Scientist: The target is a LexA family protein from an unclassified Streptomyces, possibly just one domain: MGCVIRLTARRLQILETITAHVAAHGVGPSIRELGGAVGLTSSSSVAHQLTQLERGGCLVRTGRAWSTAELTATAVRRLAASR

The starting antibody Fv, numbered sequentially along each chain, is: VH: QVQLQESGPGLVKPSETLSLTCTVSGGSISTRGYLWGWIRQPPGKGLEWIGSILASGLPFYNPSLKSRVTISVDTSKNQFSLKMNSMTAADTAVYYCARLDFGRTPSGGGYDYVFPDYWGQGTLVTVSS VL: QSALTQPPSVSGAPGQRVAISCTGSSANIGGGAAVHWYQQLPRTAPKLLIYGNSNRASGVPDRFSGSQSGTSASLVITGLQPEDEADYFCQSEDNERAVLVFGTGTKVTVL

Where do they meet?

Colleague: Mainly on the target's helices spanning Glu16 to Ala23 and Ala73 to Ala81, with strand residues Val60 and Glu70 and the N-terminus alongside. Every structure and outcome here is a prediction, and nothing is measured.

Scientist: Take isoleucine in place of VH Leu35, which packs against target Val76, and aspartate in place of VL Glu96, whose backbone hydrogen-bonds to target Ala73. What happens?

Colleague: The variant ranks far lower than the starting design, our reference, and has no reliable pose. Isoleucine branches nearer the backbone and may fit poorly against Val76, but either edit could be responsible.

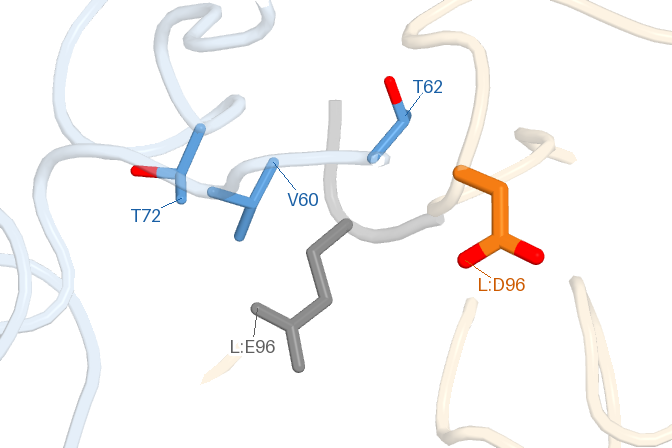
Aspartate in place of VL Glu96 near target Val60, Thr62 and Thr72, with the old side chain gray, the new orange and the target blue. Dashes in these pictures mark polar contacts in a single prediction; some don't hold up in repeat predictions, and the text doesn't count them.

Scientist: What about tryptophan in place of both VH Arg32 and VH Tyr34? The arginine contacts target Ala81 and hydrogen-bonds to the Arg83 backbone; the tyrosine grazes Ala80.

Colleague: Predicted affinity decreases sharply, and no dependable pose emerges. Two bulky rings may crowd the end of that helix.

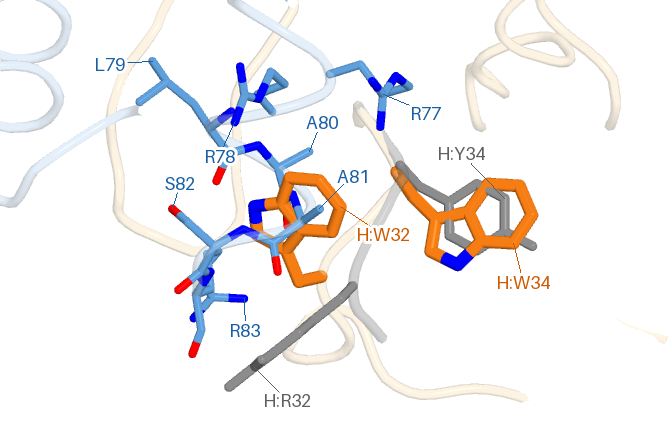
Tryptophans in place of VH Arg32 and Tyr34 beside target Arg77 to Arg83.

Scientist: And isoleucine in place of VH Leu35 again, with leucine in place of VH Phe60, which lies against target Thr19 and Val76?

Colleague: That is predicted to be strongly deleterious, with the pose uncertain. Both edits reshape the hydrophobic cover over Val76. Isoleucine is shared with the earlier pair, making it suspect, though it is never tested alone.

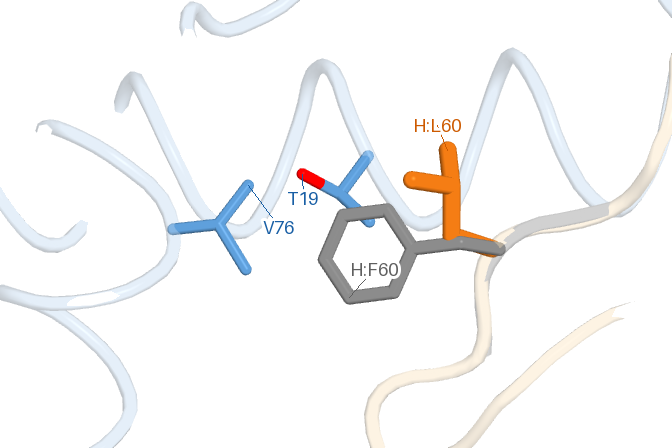
Leucine in place of VH Phe60 near target Thr19 and Val76.

Scientist: Consider serine in place of VH Arg32, at the target's C-terminus, and glycine in place of VL Glu96, the backbone partner of target Ala73.

Colleague: This variant ranks higher and becomes the reference. Ser32 touches Ala81 but gives up Arg83, while Gly96 keeps the backbone bond, which needs no side chain. Removing a positive charge near Arg83, or loosening the VL loop, might help.

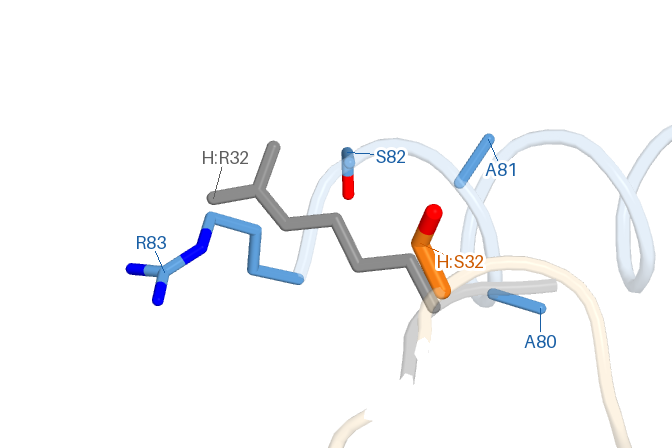
Serine in place of VH Arg32 beside target Ala80 to Arg83.

Scientist: How about alanine in place of VH Ser56, now without a steady contact, and tyrosine in place of VH Phe60, over target Thr19 and Val76?

Colleague: It ranks far lower, and the binder cannot be placed with confidence. Tyrosine's hydroxyl may be awkward to bury there, although losing the serine could also unsettle the loop.

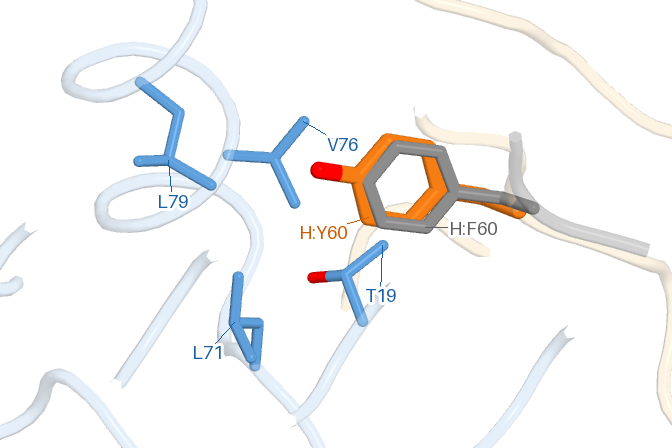
Tyrosine in place of VH Phe60 near target Thr19, Leu71, Val76 and Leu79.

Scientist: What of serine in place of VH Gly108 and histidine in place of VL Asp94? Neither old residue consistently touches the target.

Colleague: Predicted affinity increases, so both edits join the reference. The new residues make no lasting contact either, leaving the gain unexplained. An effect on loop shape or charge is possible.

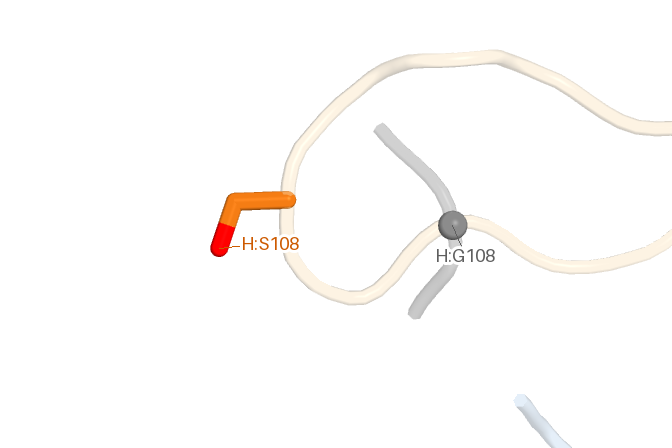
Serine in place of VH Gly108, with no target residue close enough to draw.

Scientist: Suppose we have serine in place of VH Pro59, which meets target Ala23, and leucine in place of VH Phe102, which covers target Val76 and Arg77.

Colleague: The pair is predicted to be highly deleterious. Ser59 only brushes Thr19 and Ala23. Leu102 keeps its partners and adds a backbone hydrogen bond with Arg77, but VH Gly33 loses its backbone bond to target Ala80. Proline's rigidity or the aromatic ring's breadth may be needed to seat the loops.

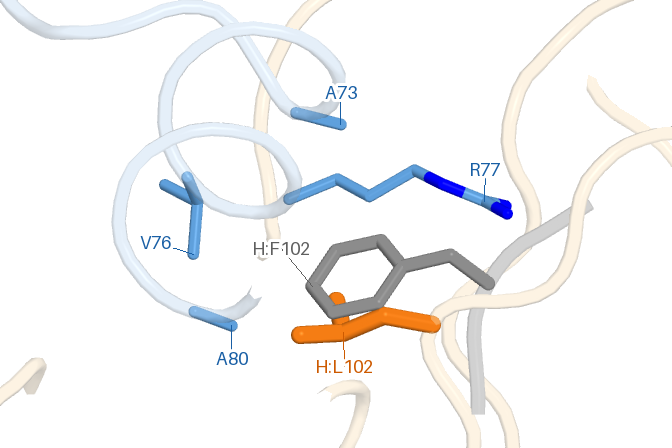
Leucine in place of VH Phe102 near target Ala73, Val76, Arg77 and Ala80.

Scientist: And isoleucine in place of VH Phe60, on target Thr19 and Val76, with lysine in place of VH Gly110, whose backbone now bonds to target Met1?

Colleague: Predicted affinity is about unchanged, and the reference stays. Ile60 retains Val76 but not Thr19, Lys110 bonds backbone to backbone with Gly2, and VH Asp112 gains a hydrogen bond to target Thr74. A ring at 60 seems dispensable here, though gains may be masking losses.

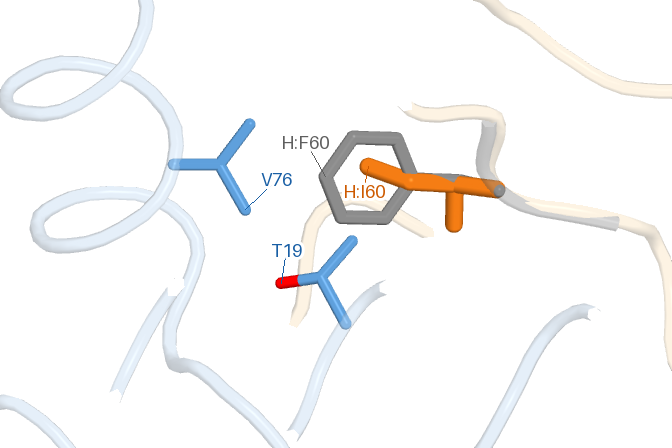
Isoleucine in place of VH Phe60 near target Thr19 and Val76.

Scientist: Take isoleucine in place of VH Leu58, which rests on target Glu16 and Thr19, and leucine in place of VH Tyr61, which rests on target Ala23.

Colleague: That variant ranks much lower. Ile58 keeps the same partners, whereas Leu61 no longer holds Ala23. The shorter reach at 61 is a plausible cause, though the edits aren't separated.

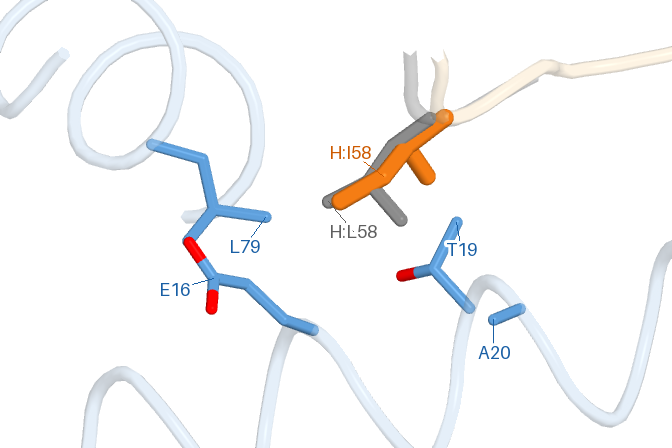
Isoleucine in place of VH Leu58 near target Glu16, Thr19, Ala20 and Leu79.

Scientist: What about phenylalanine in place of both VH Gly33 and VH Asp112? The glycine bonds to target Ala80's backbone; the aspartate hydrogen-bonds to target Thr74 and forms a salt bridge with Arg77.

Colleague: Predicted affinity decreases steeply. The rings lie against those same residues, but the hydrogen bonds and salt bridge vanish, the pose shifts, and VL Ala98 leaves target Val76. Added bulk apparently cannot replace these polar links.

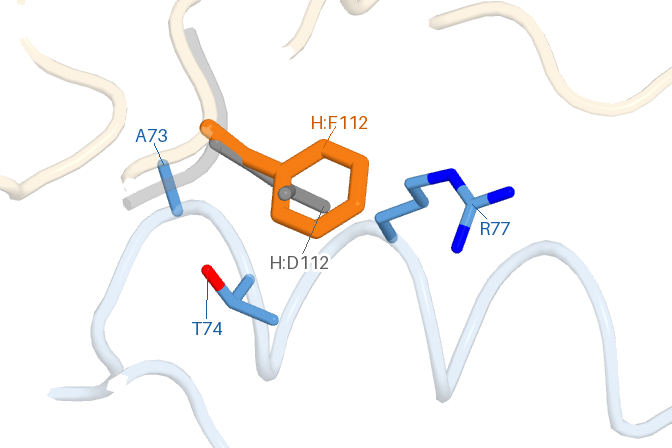
Phenylalanine in place of VH Asp112 near target Ala73, Thr74 and Arg77.

Scientist: And tryptophan in place of VH Gly110, the backbone partner of target Met1, with tyrosine in place of VL Arg97, which contacts target Val60 and pairs with Glu70?

Colleague: It ranks lower. Trp110 leans on Met1 and Gly2 without the backbone bond. Tyr97 still touches Val60 and Glu70 but, being uncharged, forms no salt bridge. Either loss could matter.

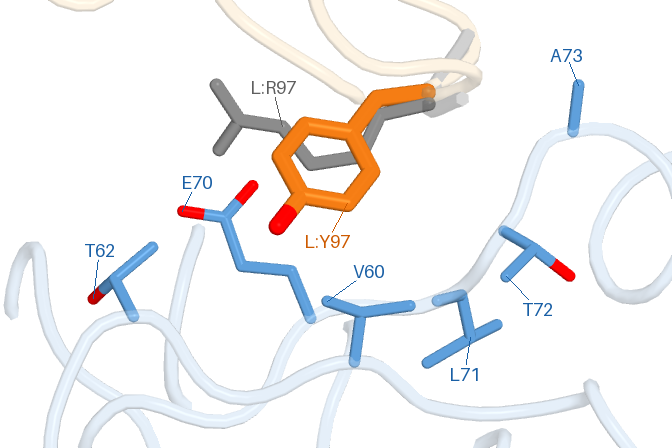
Tyrosine in place of VL Arg97 near target Val60, Glu70 and Thr72.

Scientist: How does tyrosine in place of VH Leu58 fare with histidine in place of VH Phe60? The leucine meets target Glu16 and Thr19, the phenylalanine Thr19 and Val76.

Colleague: The predicted effect is strongly deleterious. Tyr58 reaches Thr19, Val22, Val76 and Leu71, hydrogen-bonding to the Leu71 backbone, while His60 only skims Leu71 and Val76. VH Gly33, Leu54 and Tyr61 lose target Ala80, Leu79 and Ala23, respectively. The tyrosine may intrude on space the more polar histidine fills poorly.

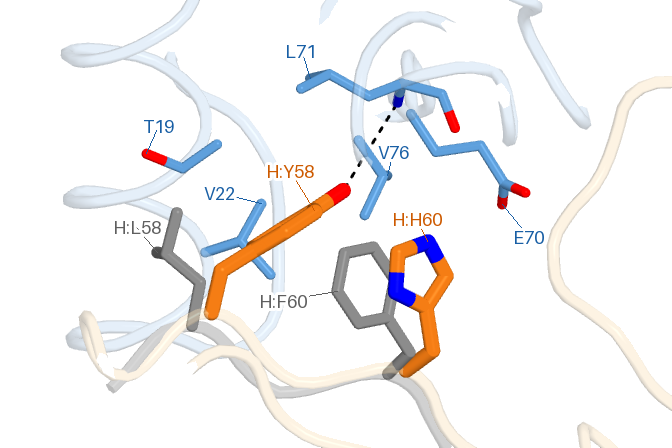
Tyrosine and histidine in place of VH Leu58 and Phe60 near target Thr19, Val22, Leu71 and Val76.

Scientist: What about arginine back in place of VH Ser32, now just brushing target Ala80 and Ala81, and proline in place of VH Ser108, which has no steady contact?

Colleague: Together they are predicted to be neutral, so neither is kept. Arg32 regains Ala81 and the Arg83 backbone bond, Pro108 stays clear of the target, and neighboring contacts shuffle. This hints that the earlier gain owes more to VL Gly96 than to Ser32, though proline clouds the comparison.

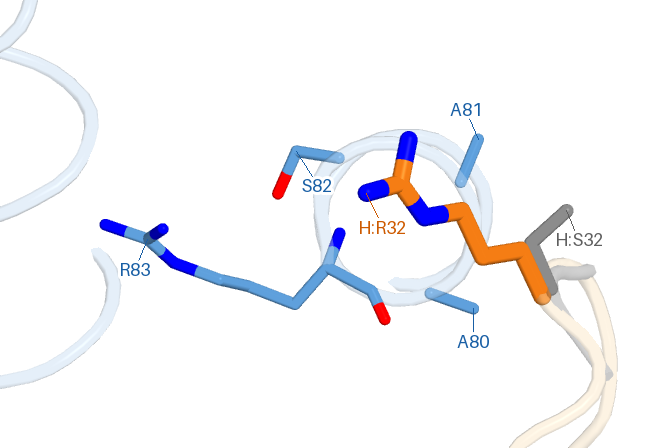
Arginine in place of VH Ser32 beside target Ala80 to Arg83.

Scientist: Consider histidine in place of VH Phe102, over target Val76 and Arg77, and serine in place of VH Gly110, bonded to target Met1's backbone.

Colleague: The variant ranks far lower. His102 keeps Arg77 but loses Val76, and Ser110 hardly reaches Met1. VL Arg97 and Ala98 also lose packing against target Glu70 and Ala73. Both variants lacking Phe102 fare badly, suggesting its large nonpolar ring matters.

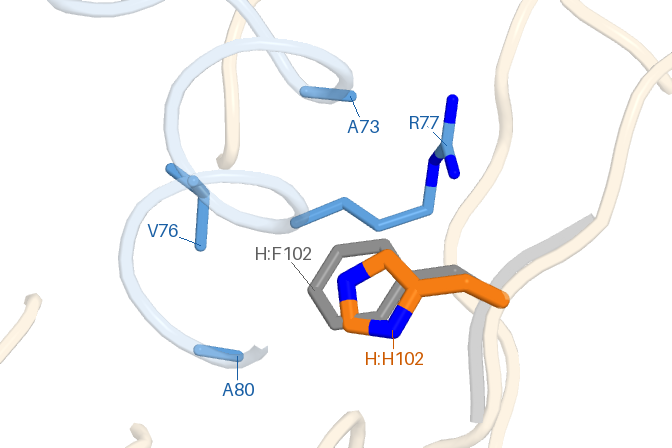
Histidine in place of VH Phe102 near target Ala73, Val76, Arg77 and Ala80.

Scientist: And threonine in place of VL Glu93 with isoleucine in place of VL Val99, neither of which steadily contacts the target?

Colleague: The rank is essentially unchanged, and the reference stands. Both new residues also stay off the target, which probably explains the tolerance.

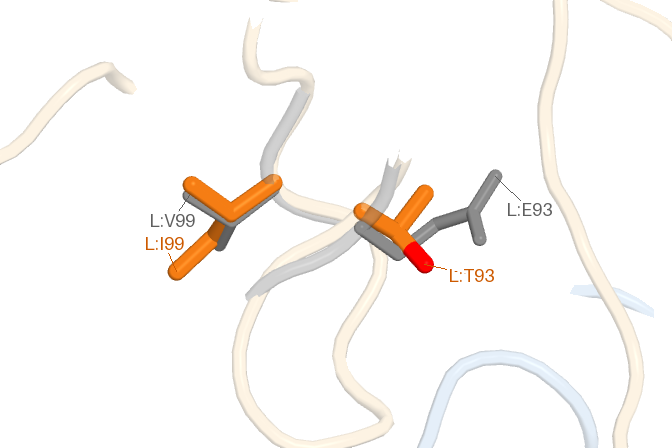
Threonine and isoleucine in place of VL Glu93 and Val99, with no target residue close enough to draw.

Scientist: Which design is best overall?

Colleague: The one carrying VH Ser32 and Ser108 with VL His94 and Gly96. It ranks far higher than the start and has a confidently predicted interface: VH: QVQLQESGPGLVKPSETLSLTCTVSGGSISTSGYLWGWIRQPPGKGLEWIGSILASGLPFYNPSLKSRVTISVDTSKNQFSLKMNSMTAADTAVYYCARLDFGRTPSSGGYDYVFPDYWGQGTLVTVSS VL: QSALTQPPSVSGAPGQRVAISCTGSSANIGGGAAVHWYQQLPRTAPKLLIYGNSNRASGVPDRFSGSQSGTSASLVITGLQPEDEADYFCQSEHNGRAVLVFGTGTKVTVL

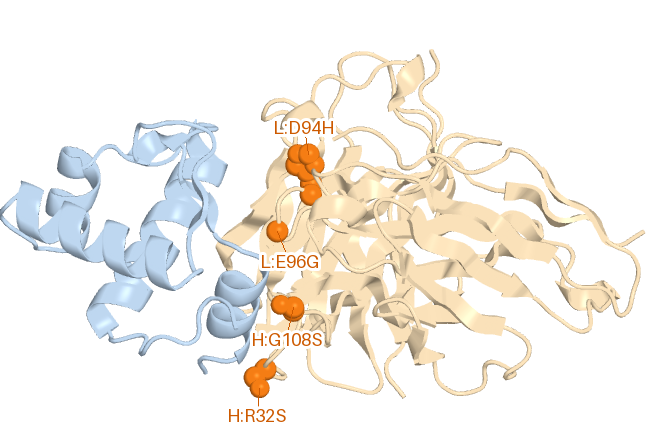
The final complex, target pale blue and binder pale orange, with side chains that differ from the start as orange spheres.

Scientist: So what does this target want?

Colleague: The predictions favor hydrophobic cover over target Val76 from VH Leu35, Phe60 and Phe102 and VL Ala98, with isoleucine a possible alternative at 60. Around that, VH Leu54 covers target Leu79 and Ala80, VH Leu58 meets Glu16 and Thr19, and VH Pro59 and Tyr61 hold Ala23.

They also favor opposite charges, VH Asp112 against target Arg77 and VL Arg97 against target Glu70, and backbone bonds from glycines at VH 33, VH 110 and VL 96 to target Ala80, Met1 and Ala73. Lysine appears tolerable at 110.

Because the edits come in pairs, single positions remain uncertain. Still, the predictions argue against more polar rings over Val76, isoleucine at VH 35, and trading salt bridges or backbone bonds for aromatic bulk.